# Fitting a nanobody to a mixed surface on YbeY

This site on YbeY, a bacterial endoribonuclease, sets aromatic and aliphatic side chains right beside charged ones, many of them acidic. A binder has to cover the greasy surface without stripping water from those charges and leaving them unpartnered.

Target sequence: MIFHIVNVLISQDEDIDLKINESDLTRCTRHINKELKTFRSKNPCLTVSLRFTSVKNMKKLNFSFSGVNKETNVLSFAPDLKEKDEKDNYVGDVAICVDVLKREAKHQNKDFLDHLLHLFTHGVLHLLGYTHGSDGKASEMEALEKQVLKKLGIEDPYQIEL

Starting nanobody: EVQLVESGGGLVQPGGSLRLSCVGSGRTDSIYSTGWYRQAPGQEPEFLARIYAFGAIRYADSVKGRFTISRDLAKSTVYLQMDYLKPEDTAVYYCNARLVRNRDDAWGQGTQVTVSS

A model of the two together, with the target as the first chain:
């Protein structure tokens, strides 16, 4: 059975005016699904929530859900619904801080969309249980990120020396 | 442990409005989404609206444009603003919280909404 995320529920805060081609996000989730053949769902139409937000609101989110009063580039919240039926066909929430995304892309000399798709991919893999906490798990997550981004025509984000 | 208490129900004329509140207490840090459902006698429960951890919102088609879900994280409270109420909206309205780690959902006791002239 093929596990796949088909819906990205996109929102932007009122002060965010980001032009996003929704098809880029769904193409990204399609490649994530292909690389994660070992994940199964009884409901094939899974949803991920993606919010584009400000520094101010990212600080609030991070404090409310992690106890950290600081912004970050990407934040994920997973309900930890391991191996059970997916409620609402829901995987979890990803938030991206637009100002940090812009700053990092410029500073790292990366294409804006490429960096956005990297952060989104990272956030989704985190929702699916991949972490940086284990050497083996970290390598697996980075390998999956590289493969997804490669299918999107994006260079390996972990080879850039600054 | 999570407890939910609904309030704001009552009798209202057709075309009127009500605002329901769902106040959470206990381990509210374990909630990843909160939703509203309703059930009329002899019918199956009907999903109405849900707000997720980072603020994404889903509505049932039957209430889109008339009902608005919102929340106040500081008060651990989720609201359902119901406008242009019709007799068909008569039901017991329930608040539902979905919890992390596949724990069973939390449900409130319900609040009666009656739309009648």

Numbering is sequential along each chain and follows no antibody scheme. All structures and outcomes here are computed, and none has been confirmed by experiment. Each mutant is built on and compared with the baseline, the best design so far.

## 1. F54→A

In CDR2, F54→A is expected to hurt badly. The phenylalanine lies against target L61, F65, F77, V94 and A95, while its backbone hydrogen-bonds to target R51 and D93. With alanine the nanobody has no reliable placement, probably because a methyl group cannot fill that space.

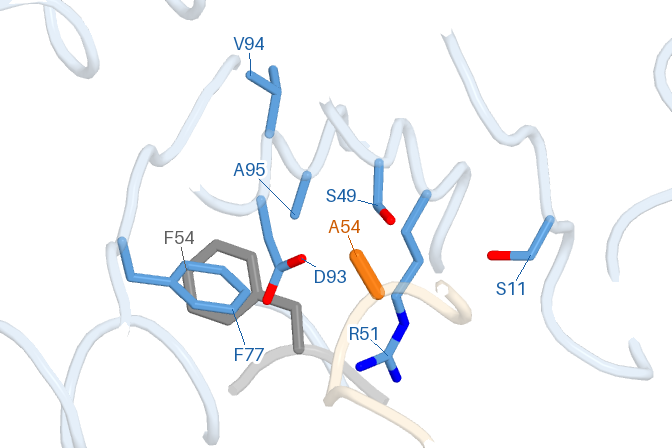
F54→A near target R51, F77, D93 and A95, with the old side chain gray, the new one orange and target residues blue. In every panel, a dashed line is a polar contact in that particular model; the text follows the consensus of the predictions, so the two can differ.

## 2. Y52→P

Y52→P, also in CDR2, is predicted to do serious harm. The tyrosine rests on target Y90 and hydrogen-bonds to target D88, whereas the mutant finds no convincing orientation. Proline removes the ring and constrains the backbone, and either could be responsible.

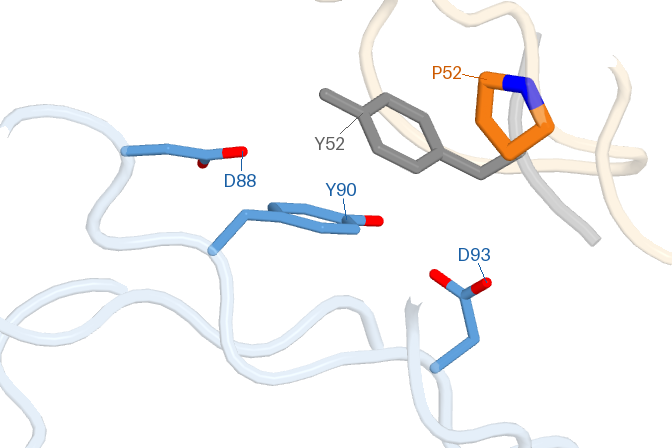
Y52→P beside target D88, Y90 and D93.

## 3. F54→N

The substitution F54→N is expected to hurt severely. As with alanine, the modelled complex becomes uncertain. A small polar amide is presumably a poor replacement for a ring among hydrophobic target side chains.

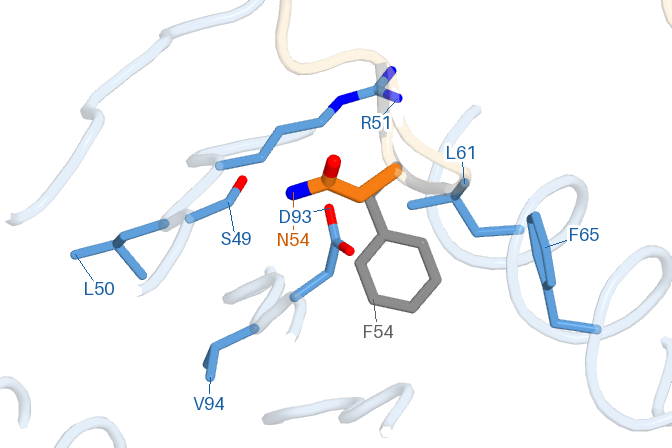
F54→N laid onto the baseline pose, near target R51, L61, F65 and D93.

## 4. Y52→F/V100→P

Together, Y52→F/V100→P are expected to hurt. The first removes the hydroxyl available to target D88, and the second stiffens CDR3 where valine meets target P79. No dependable pose emerges, and the blame cannot be divided.

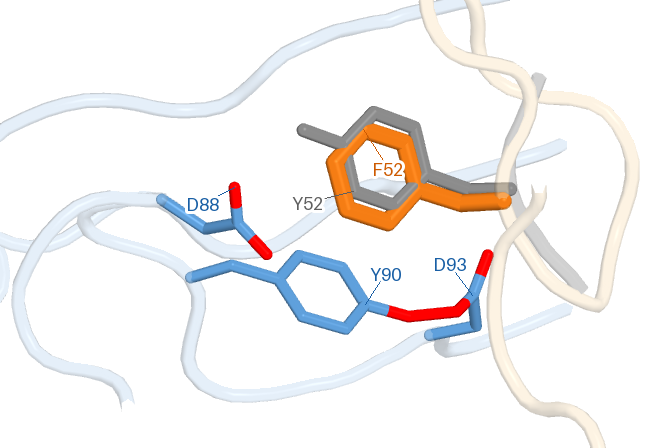
Y52→F with target D88, Y90 and D93.

## 5. R103→F

In CDR3, R103→F is predicted to hurt, leaving the starting design as the baseline. The arginine has no consistent partner on the target and the mutant's placement is uncertain, so contacts do not explain the loss.

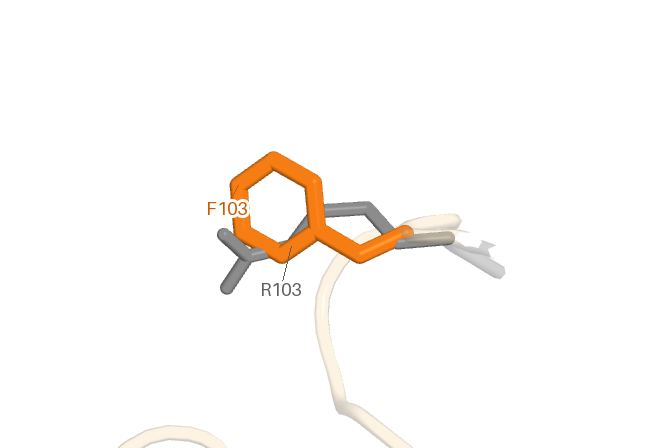
R103→F laid onto the baseline pose, with no target residue close enough to draw.

## 6. A53→L

A53→L is expected to help and becomes the baseline. This CDR2 position touches target F65 and F77 before and after, and leucine plausibly covers those rings more fully.

The nanobody also shifts. Its Y32 gains contact with target A78 and a hydrogen bond to target D93. Its F54 leaves target F65 and L75 and trades the backbone hydrogen bond to target R51 for packing. Some of the benefit may come from this reseating.

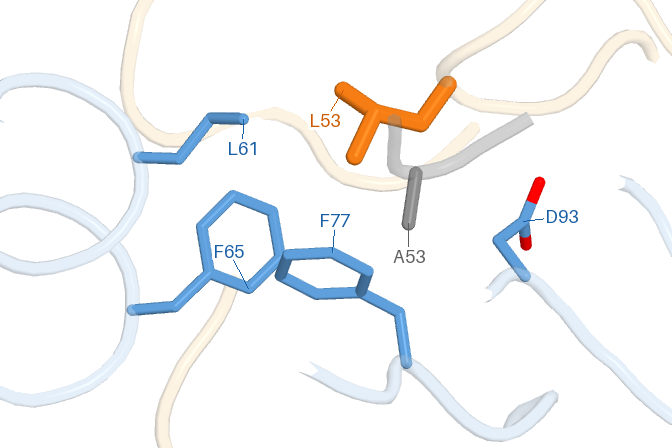
A53→L among target L61, F65, F77 and D93.

## 7. L53→I

L53→I is expected to make little difference, so leucine stays. Isoleucine keeps target F65 and touches D93 in place of F77, suggesting that either branching pattern fits at this size.

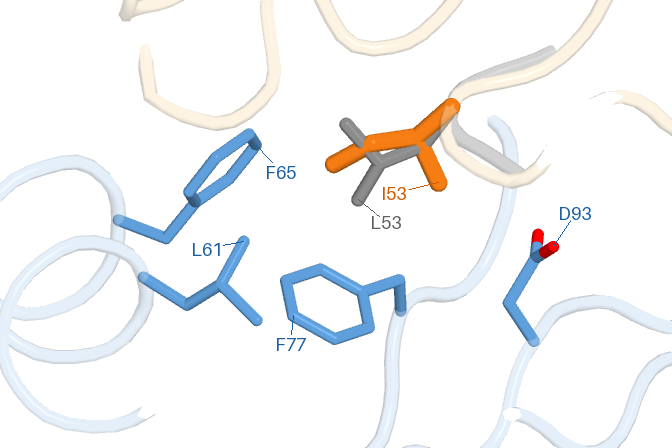
L53→I near target L61, F65, F77 and D93.

## 8. F54→L/R98→H

The pair F54→L/R98→H is predicted to hurt greatly. Leucine reaches the same target residues as phenylalanine and regains the backbone hydrogen bond to target R51, though it may fill the space less well. In CDR3, histidine gives up arginine's salt bridge to target E83 and contact with D80, touching K84 instead. Either substitution could carry the cost.

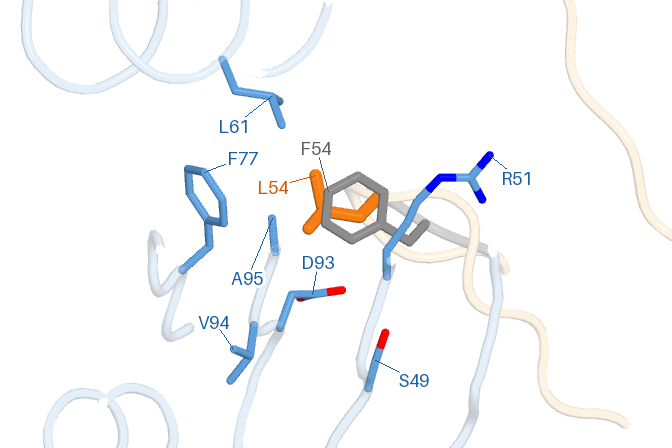
F54→L among target R51, L61, F77, D93 and A95.

## 9. V100→L

V100→L is expected to help, and it joins L53 in the baseline. Valine contacts target F65, while the longer leucine spans both F65 and F77. The added hydrophobic coverage apparently outweighs binder R101 losing touch with target F65.

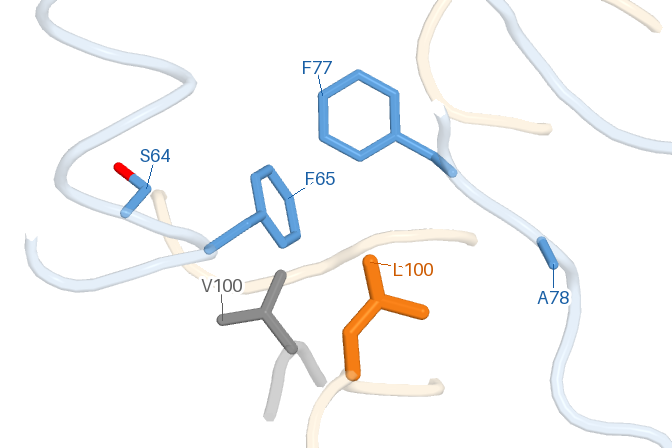
V100→L beside target S64, F65, F77 and A78.

## 10. L53→Y

The prediction for L53→Y is that it hurts. In the current baseline, leucine meets target L61, F65 and F77, and tyrosine keeps only the first two. Binder Y32 also loses its hydrogen bond to the backbone of target F77, so the bulkier ring may disturb the neighbouring fit.

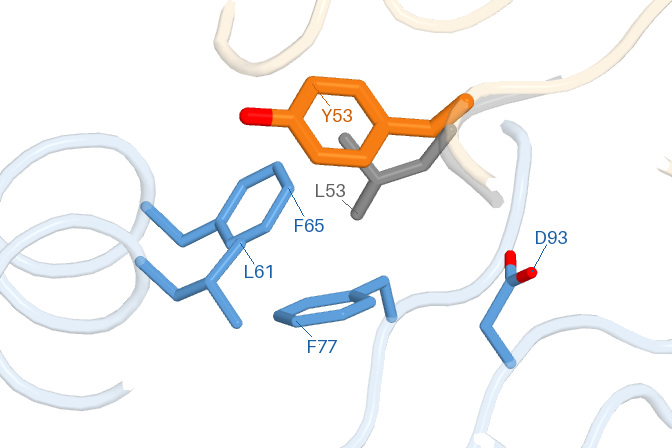
L53→Y with target L61, F65, F77 and D93.

## 11. I31→R/L100→M

Combining I31→R/L100→M is expected to hurt badly. I31, in CDR1, only grazes target F65, while L100 lies against target F65 and F77. The mutant cannot be placed with confidence. A charge beside those rings could be unwelcome, but this pair alone cannot establish that.

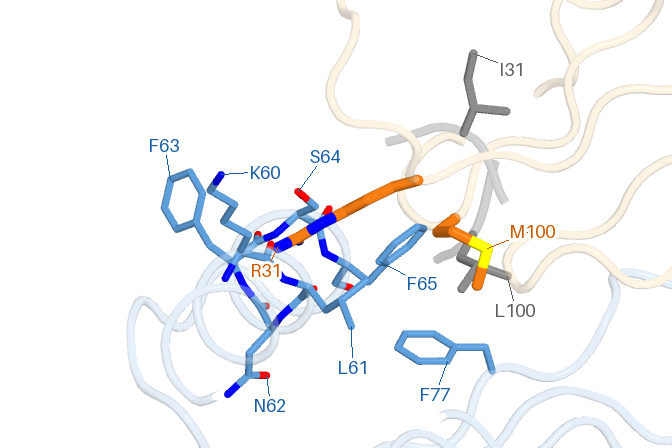
I31→R/L100→M laid onto the baseline pose, near target L61, S64, F65 and F77.

## 12. Y32→R

In CDR1, Y32→R is predicted to hurt severely. Tyrosine lies against target F77 and P79 and hydrogen-bonds to D93 and the F77 backbone. Arginine instead bonds to the backbone of target A78 and forms a salt bridge with E83, while binder Y52 and R58 gain polar contacts with target D88. These additions apparently cannot replace the tyrosine's fit, even on an acidic surface.

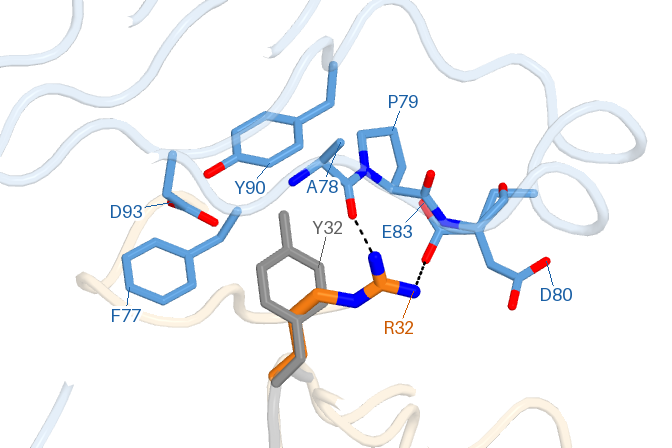
Y32→R among target F77, A78, P79, E83 and D93.

## 13. L100→M

Alone, L100→M is expected to be roughly neutral, and the baseline keeps leucine. Methionine, similarly hydrophobic, retains target F65 and F77 and adds S64. This points to I31→R, by itself or in combination, as the trouble in mutant 11.

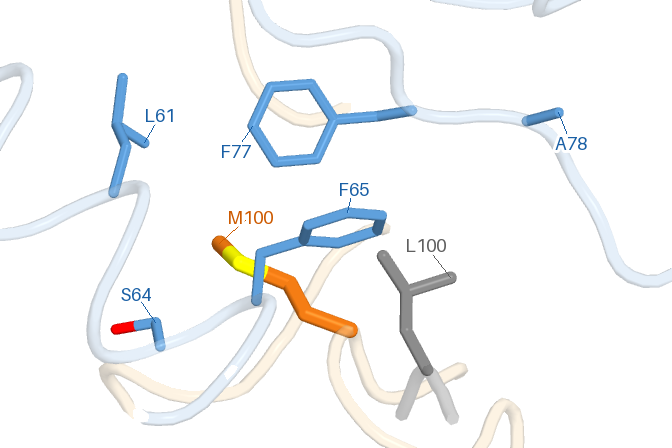
L100→M near target S64, F65 and F77.

## 14. Y32→F

Y32→F is expected to hurt a great deal. The ring still sits on target F77 and P79, but the hydrogen bonds to D93 and the F77 backbone are gone. Since only a hydroxyl is removed, the likely cause is that polar target groups are covered without being given a partner.

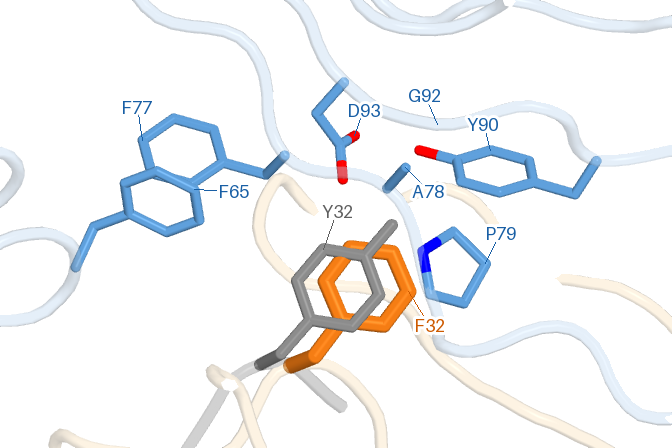
Y32→F beside target F77, A78, P79 and D93.

## 15. D29→T

D29→T, in CDR1, is predicted to hurt. The aspartate's backbone hydrogen-bonds to target S64, whereas threonine only brushes S64 and F65. The side chain may therefore matter through loop shape. New hydrogen bonds from binder Y52 to target D88 and from binder R101 to the target S64 backbone do not appear to compensate.

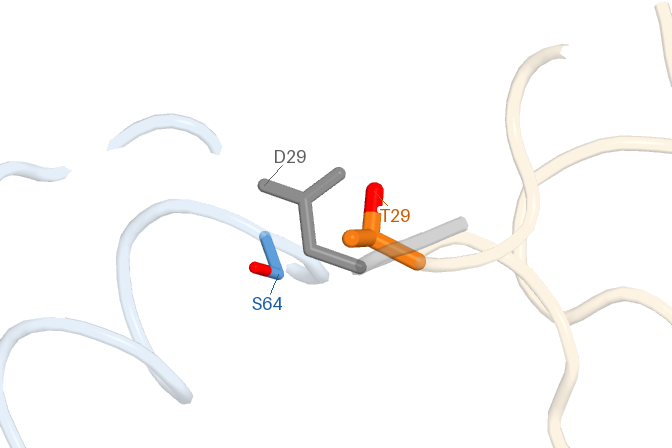
D29→T next to target S64.

## 16. A56→G/R98→V

A56→G/R98→V is expected to help, and both substitutions are kept. In CDR2, alanine's contact with target Y90 fades to glycine's light touch on L9, S49 and Y90. Valine gives up arginine's salt bridge to target E83 and its hydrogen bond to the D80 backbone.

The nanobody moves again: its F54 gains a backbone hydrogen bond to target D93, its L100 reaches target S64, and its L53 leaves target F65. Smaller residues may allow better seating, but the local contacts do not explain the gain, and neither substitution can take sole credit.

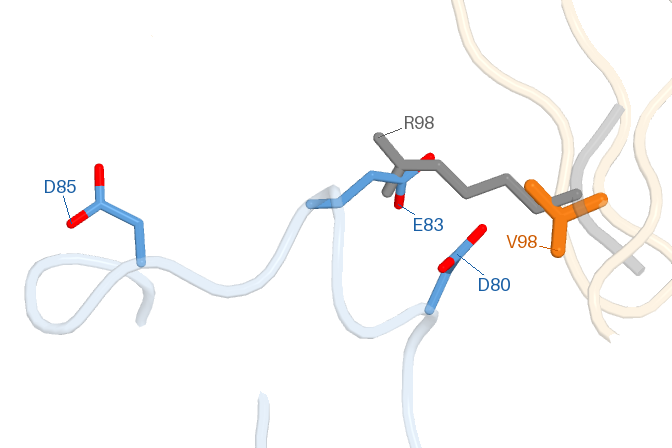
R98→V near target D80, E83 and D85.

## What this surface asks of a binder

The best design carries A53→L/A56→G/R98→V/V100→L. It is predicted to be far better than the start, with a confidently modelled interface.

Final sequence: EVQLVESGGGLVQPGGSLRLSCVGSGRTDSIYSTGWYRQAPGQEPEFLARIYLFGGIRYADSVKGRFTISRDLAKSTVYLQMDYLKPEDTAVYYCNAVLLRNRDDAWGQGTQVTVSS

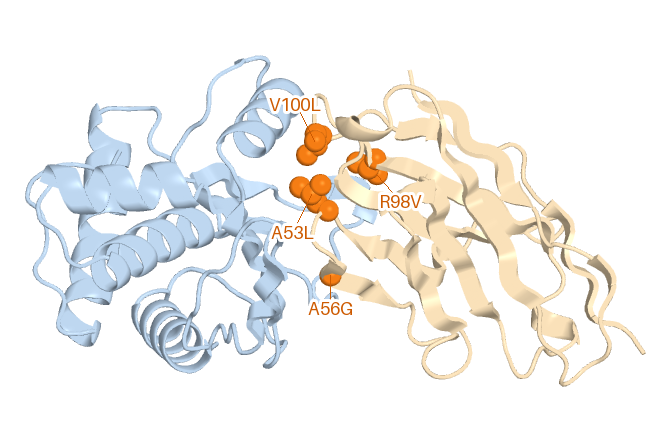
The final complex, with the target pale blue, the binder pale orange and side chains that differ from the start as orange spheres.

The predictions favor hydrophobic coverage around target F77, supplied by phenylalanine at binder position 54, leucine or isoleucine at 53, and leucine or methionine at 100. Alongside these they strongly favor tyrosine at 32, whose ring extends the packing while its hydroxyl can satisfy target D93 and the F77 backbone.

Around that core, binder Y52 rests on target P79 and Y90, and binder R101 on target F65. Binder R58 and D105 form salt bridges with target D88 and K82, respectively, though neither is tested by substitution. Glycine at 56 and valine at 98 are favored as a pair.

In the binder, the predictions argue against small or polar residues at 54, proline at 52, tyrosine at 53, phenylalanine or arginine at 32, threonine at 29, phenylalanine at 103 and probably arginine at 31. Overall, they favor a well-fitted hydrophobic core with its polar neighbours satisfied over additional salt bridges.